# Fitting a helical minibinder to a GatB/YqeY domain

How does a protein rich in arginine and lysine settle against a surface that is also rich in them? That is the problem posed by this site on a bacterial GatB/YqeY domain-containing protein. Its largely helical face mixes basic side chains with methionine, leucine, alanine and a few acids, so a partner has both charge and shape to accommodate.

Target sequence: MSLLERVQKDMVSAMKAKEELRLNAIRMIKAALLKHKADTMQEADEAAEMKILSSLIKQRRESADMFRKGGREDQALKEEAELKLIEGYMPAAAGEEEIERAIEAAMAETGITSLKQMGVVMKAAQAKLAGKRVDGKAMSEKVRSKLS

Starting binder, 70 residues: SRRDRRALRRLLKRLRRMERKLRRSGKPDKAALQEIKALQLFVKRMIARGNFADLPDVRKLVKELARAIQ

Every structure and binding change here is a computational prediction, not an observation. Each trial makes its substitutions in the running best and is compared with it.

## The binder's second helix

Problem: What's the verdict on p.Glu35Arg?

Solution: Very unfavourable, with far weaker predicted binding. The binder's Glu35, in helix 2, forms salt bridges with the target's Arg27 and Lys30. Arginine presumably turns that attraction into repulsion, and no reliable bound arrangement emerges. We keep the starting design.

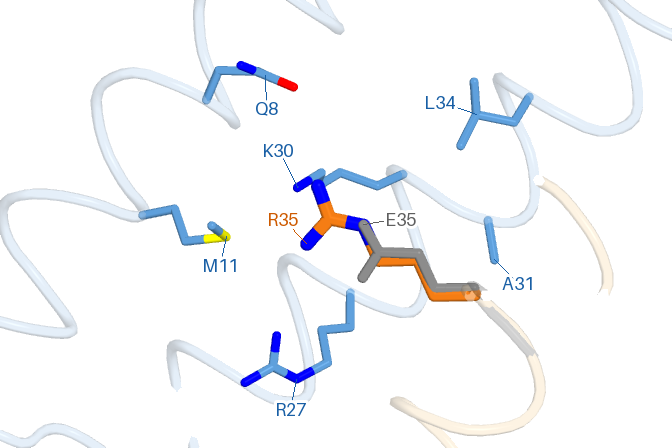
The p.Glu35Arg variant is overlaid on the earlier pose near target Arg27 and Lys30, with the old side chain gray, the new one orange and target residues blue. These views use one predicted model apiece and draw its polar contacts as dashes; a bond that most other predictions lack is treated as absent in the text.

Problem: Please excuse the basic question, but what does p.Gln34Ala do to affinity?

Solution: It raises predicted affinity greatly. The binder's Gln34, in helix 2, only grazes target Met28 and Ala31, whereas alanine rests against Met28. The binder's own Ala31 gains contact with target Asn24 and Met28, although its Arg45 loses a salt bridge to target Asp39. A small, helix-friendly side chain probably lets the surfaces fit more closely. This becomes the running best.

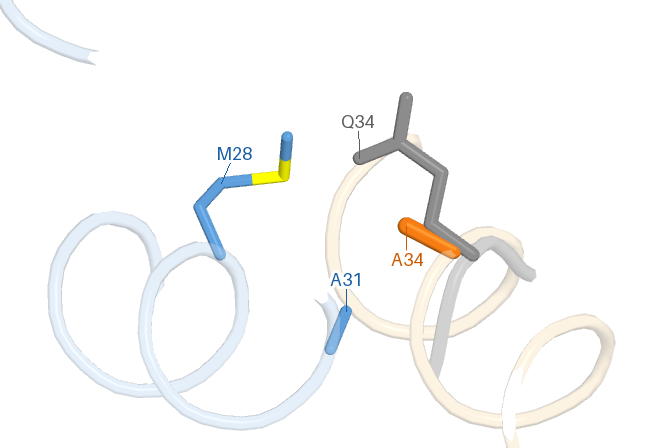
Here p.Gln34Ala is shown with target Met28 and Ala31.

Problem: Does p.Lys30Arg/p.Ala32Leu do anything to binding at all?

Solution: Yes, it strengthens predicted binding. Early in helix 2, the binder's Lys30 has no lasting partner, but arginine bridges to target Glu79 and Glu82, despite the nearby positive charge of target Arg60. Binder Leu32 lies against target Arg27, which alanine hardly reaches, and binder Phe42 gains contact with target Leu34. Either substitution could contribute, and both go forward.

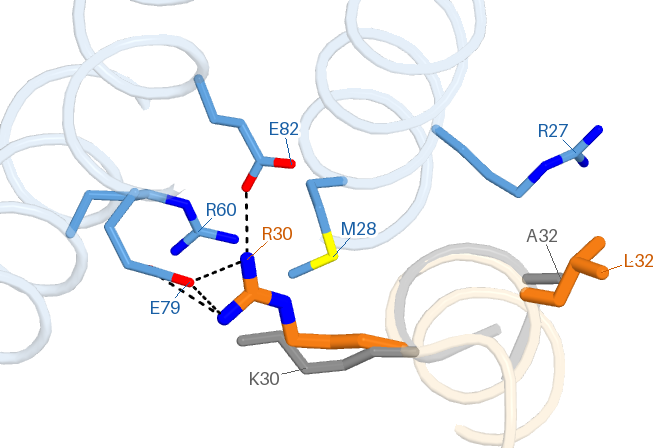
The p.Lys30Arg/p.Ala32Leu pair appears with target Arg27, Met28, Arg60, Glu79 and Glu82.

Problem: Quick sanity check on p.Asp29Glu/p.Glu35Arg: gain, loss, or wash?

Solution: A large predicted loss, with no convincing complex. The binder's Asp29, in the loop before helix 2, only brushes target Asn24, while Glu35 pairs with target Arg27 and Lys30. The charge reversal is the likely cause, since it is so damaging alone. Neither substitution is kept.

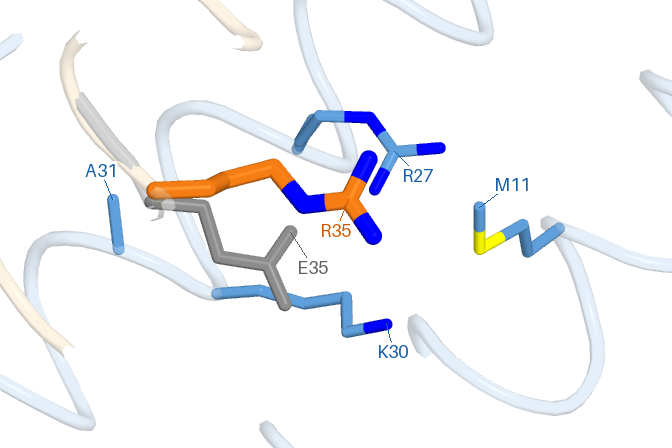
The p.Glu35Arg substitution is overlaid on the earlier pose beside target Met11, Arg27, Lys30 and Ala31.

Problem: What's the verdict on p.Ala31Pro/p.Leu32Arg?

Solution: Strongly unfavourable for predicted binding. The binder's Ala31 nestles against target Asn24, Arg27 and Met28, and its Leu32 also meets Arg27. The variant cannot be placed with confidence. Proline may disturb the local backbone, and arginine may repel target Arg27, but we cannot separate these effects. The running best stands.

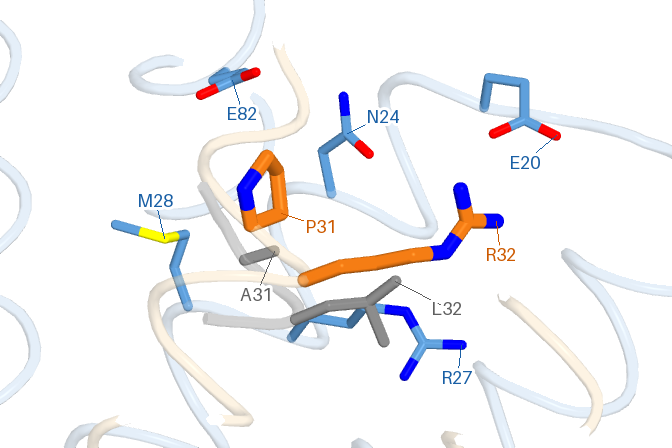
This view shows p.Ala31Pro/p.Leu32Arg with target Asn24, Arg27 and Met28.

## The flanks of the interface

Problem: What does p.Arg14Gln/p.Phe42Leu/p.Arg45Lys/p.Leu61Asp do to affinity?

Solution: It raises the predicted affinity. In helix 3, binder Leu61 by now has no stable partner, and aspartate forms a salt bridge with target Lys30. In helix 2, Leu42 retains phenylalanine's contacts with target Lys37 and Ala38 but gives up Leu34 and Met41. Binder Lys45 preserves the hydrogen bond to the target's Ala38 backbone, while its packing shifts from Ala38 to Met41. Binder position 14, in helix 1, makes no lasting contact either way.

Elsewhere, binder Arg30, Asp54 and Glu64 gain packing against target Met28, Lys37 and Met15, respectively. The new salt bridge and lower positive charge plausibly suit this basic surface, but no single substitution can take the credit. All four enter the running best.

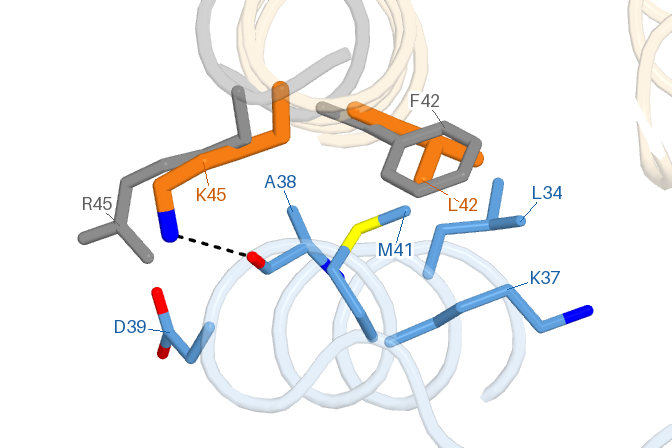
The p.Phe42Leu/p.Arg45Lys substitutions are drawn with target Leu34, Lys37, Ala38, Asp39 and Met41.

Problem: Does p.Asp29Glu do anything to binding on its own?

Solution: Not really, it's predicted to be neutral. Either acid in this binder loop merely skims target Asn24. That supports blaming Arg35 for the earlier paired result. We retain Asp29.

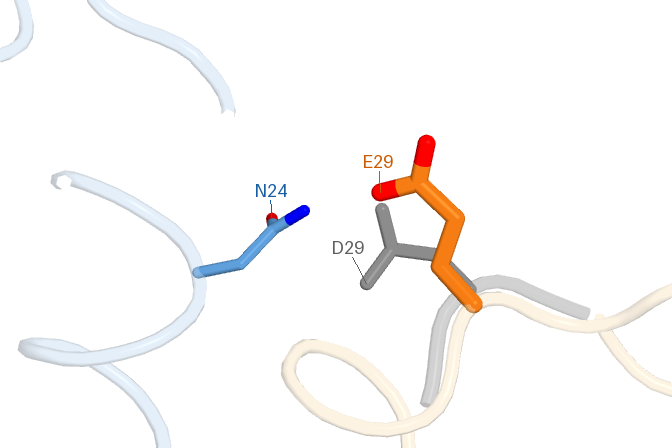
Here p.Asp29Glu is shown beside target Asn24.

Problem: Is p.Arg30Ile/p.Asp61Val a gain, a loss, or a wash?

Solution: A predicted loss. Binder Ile30 gives up arginine's salt bridges to target Glu79 and Glu82 and its packing on Met28. Binder Val61 scarcely reaches target Lys30 and cannot pair with its charge. Several other packing contacts disappear, though binder Glu64 trades target Met15 for Met11. The lost charge pairs probably matter, in unknown shares. The variant is dropped.

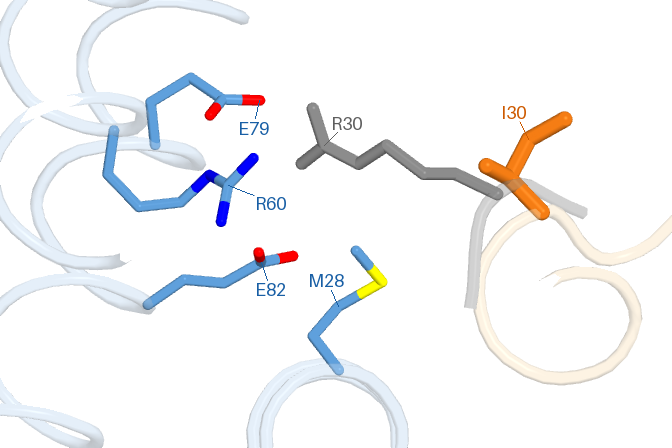
The p.Arg30Ile substitution appears with target Met28, Arg60, Glu79 and Glu82.

Problem: What's the verdict on p.Asp29His/p.Ala34Met/p.Glu35Arg/p.Glu64Ala?

Solution: Unfavourable, with weaker predicted binding. The binder adopts a different pose: its Met34 meets target Lys69 instead of Met28, and its Arg35 just grazes target Gly70. Binder His29 and Ala64 have no consistent partners. Removing Glu35 and Glu64, which both pair with target Arg27, plausibly undermines the original placement, as may the added bulk at 34. The running best is unchanged.

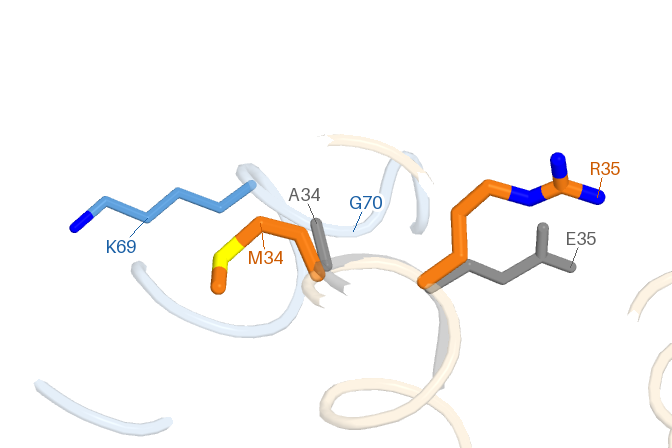
The p.Ala34Met/p.Glu35Arg substitutions are shown near target Lys69 and Gly70, with the old binder overlaid on the new pose.

## Around the target's Arg27, Lys37 and Met41

Problem: Another basic question: what does p.Leu32Glu/p.Asn51Val do to affinity?

Solution: It leaves predicted affinity about where it is. Binder Glu32 lies against target Arg27 as leucine does, without forming a salt bridge. In the loop after helix 2, binder Val51 keeps asparagine's contact with target Met41. These positions seem to accept quite different chemistry. Neither substitution is adopted.

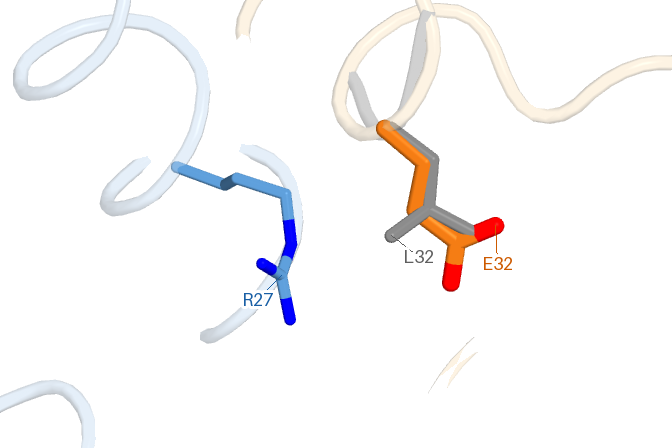
This view shows p.Leu32Glu with target Arg27.

Problem: Does p.Ala31Gly/p.Arg49Thr do anything to binding at all?

Solution: Not really, the prediction is neutral. Binder Gly31 exchanges alanine's packing on target Asn24, Arg27 and Met28 for a backbone hydrogen bond to Asn24, which may compensate. Late in helix 2, binder position 49 remains on the fringe of target Met41, and some packing shifts elsewhere. We keep Ala31 and Arg49.

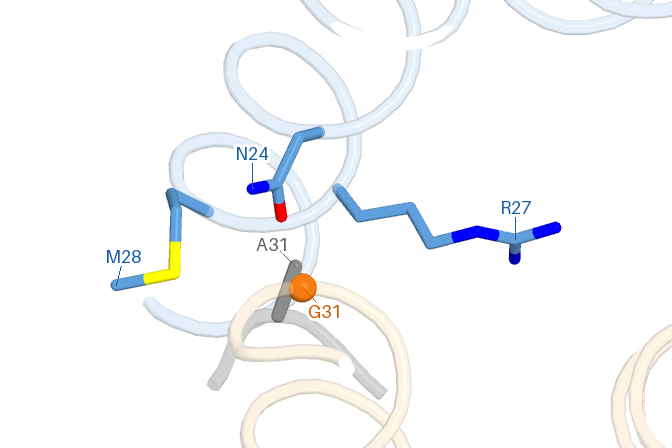
The p.Ala31Gly substitution is drawn with target Asn24, Arg27 and Met28.

Problem: Quick check on p.Glu35Asp: gain, loss, or wash?

Solution: A predicted wash. The binder's shorter acid no longer packs along target Lys30, but still forms salt bridges with both Arg27 and Lys30. Charge appears to matter more than length here. Glu35 stays.

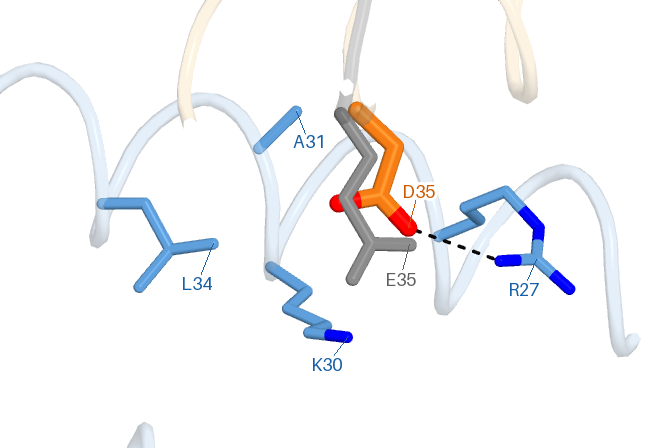
Here p.Glu35Asp appears with target Arg27, Lys30, Ala31 and Leu34.

Problem: What's the verdict on p.Asp54Asn?

Solution: Neutral, with predicted binding essentially unchanged. The binder's Asp54, in helix 3, pairs with target Lys37 but also sits near the negative Glu43. Asparagine removes both the attraction and the repulsion, so the effects may cancel. We keep Asp54.

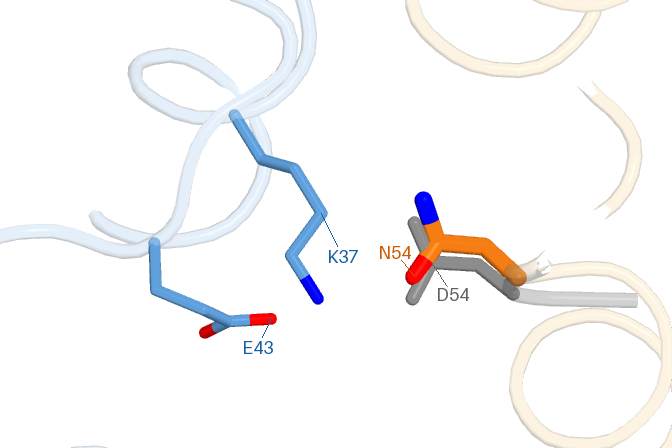
The p.Asp54Asn substitution is shown with target Lys37 and Glu43.

## Packing along the second and third helices

Problem: What does p.Arg30Lys/p.Ala38Tyr/p.Leu41Tyr/p.Glu64Gln do to affinity?

Solution: It reduces predicted affinity sharply, and no dependable complex emerges. The binder's Ala38 fits against target Ala31, Leu34 and Lys35, where tyrosine probably lacks room, while binder Leu41 is only peripheral. Gln64 also removes a charge paired with target Arg27, and lysine at binder position 30 earlier found no steady partner. With so many suspects, none is established. The set is discarded.

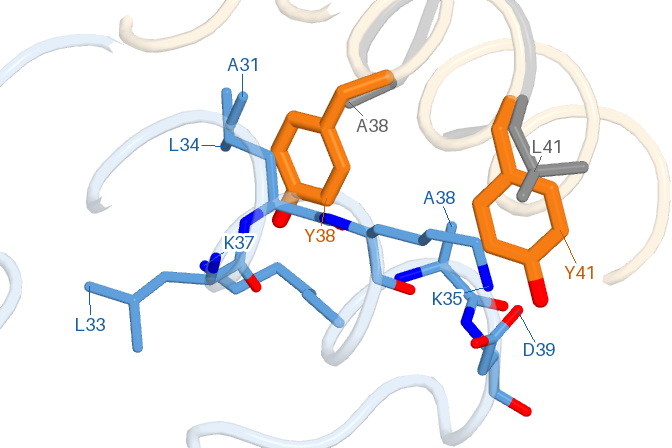
The p.Ala38Tyr/p.Leu41Tyr substitutions are overlaid on the earlier pose near target Ala31, Leu34, Lys35 and Ala38.

Problem: Does p.Ala31Val/p.Leu32Asn do anything to binding?

Solution: Yes, it weakens predicted binding. Binder Val31 keeps contact with target Arg27 and Met28 but loses Asn24, and binder Asn32 replaces packing on Arg27 with a hydrogen bond. Binder Arg30 and Ala34 both come off target Met28, and new packing on target Leu34 and Met41 does not appear to compensate. Branched valine may wedge the helix outward, though both new residues also favour helices less. Neither is kept.

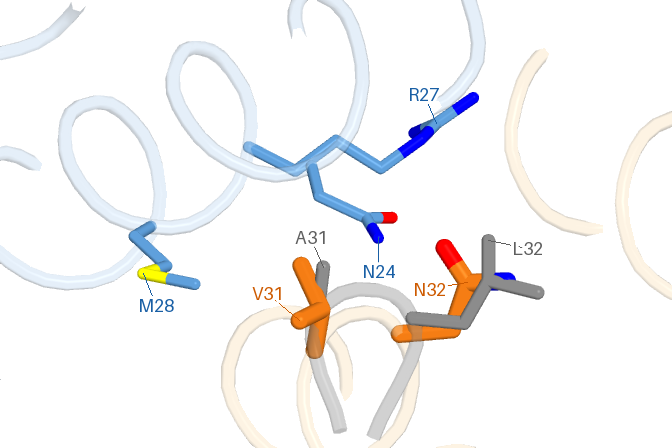
This view shows p.Ala31Val/p.Leu32Asn with target Asn24, Arg27 and Met28.

Problem: Gain, loss, or wash for p.Glu35Arg/p.Arg49Lys?

Solution: A large predicted loss, with no trustworthy pose. Binder Arg49 hardly contacts target Met41, and its replacement keeps the charge. Reversing binder Glu35 opposite target Arg27 and Lys30 is again the likelier explanation. The running best stands.

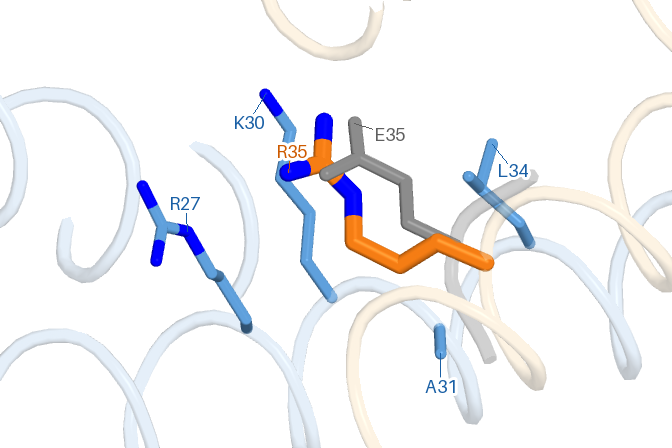
Here p.Glu35Arg is drawn with target Arg27, Lys30, Ala31 and Leu34.

Problem: What's the verdict on p.Ile69Ala?

Solution: Neutral for predicted binding. Near the end of the binder's helix 3, neither side chain has a lasting target contact, so there seems little to gain or lose at the interface. Ile69 stays.

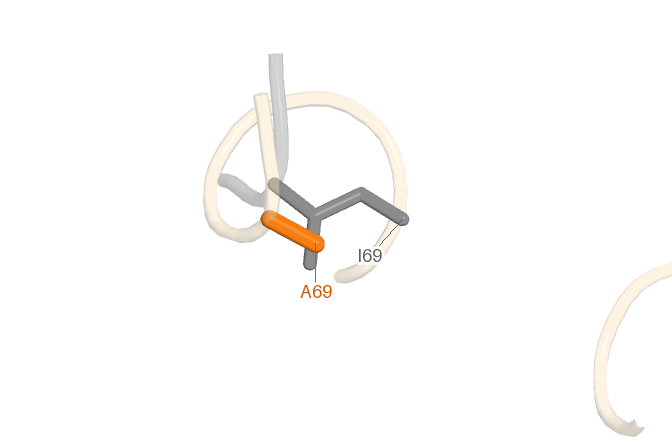
The p.Ile69Ala substitution is shown with no target residue near enough to draw.

Problem: And what does p.Arg30Trp/p.Leu32Tyr/p.Ala38Leu/p.Glu64Asp do to affinity?

Solution: It greatly reduces predicted affinity, leaving the binder without a reliable placement. Binder Trp30 cannot form arginine's salt bridges with target Glu79 and Glu82. Binder Tyr32 adds bulk beside target Arg27, and Asp64 shortens an acid that reaches the same residue. Binder Leu38 may crowd target Ala31, Leu34 and Lys35. The causes cannot be untangled, and nothing is carried forward.

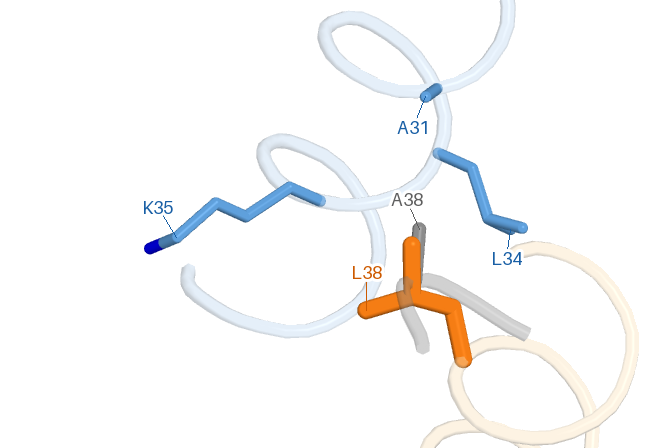
The p.Ala38Leu substitution appears with target Ala31, Leu34 and Lys35.

## What this target wants

The overall best carries p.Arg14Gln/p.Lys30Arg/p.Ala32Leu/p.Gln34Ala/p.Phe42Leu/p.Arg45Lys/p.Leu61Asp. It is predicted to bind far better than the starting design, with a confidently modelled interface.

Final binder: SRRDRRALRRLLKQLRRMERKLRRSGKPDRALLAEIKALQLLVKKMIARGNFADLPDVRKDVKELARAIQ

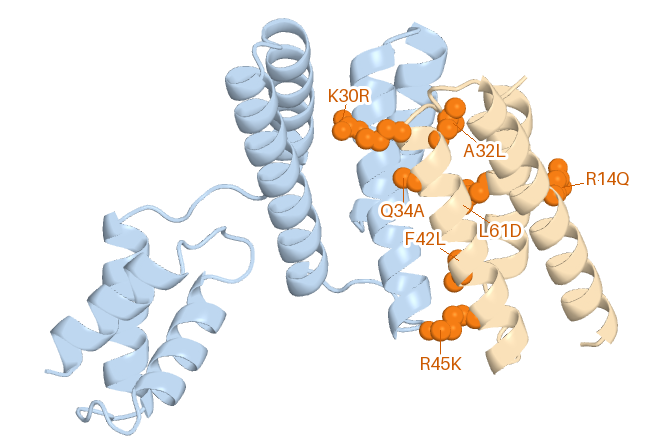
The whole final complex shows the target in pale blue and the binder in pale orange, with side chains that differ from the start as orange spheres.

The predictions favour a closely seated helix 2 with well-matched charges around it. The clearest preferences are an acid at binder position 35, either glutamate or aspartate, facing target Arg27 and Lys30, and alanine at 34 against target Met28. They also favour small residues at binder positions 31 and 38, arginine at 30 for target Glu79 and Glu82, and acids at 61 and 64 for target Lys30 and Arg27, although that evidence comes from combined substitutions.

Binder Leu39, Leu42 and Lys45 extend the modelled interface along target Leu34 to Met41. Binder positions 29, 32, 49, 51, 54 and 69 each tolerate at least one alternative. Above all, the predictions argue against arginine at binder position 35 and, more tentatively, against proline or valine at 31, bulk at 34 or 38, and stripping the charges from 30, 61 and 64.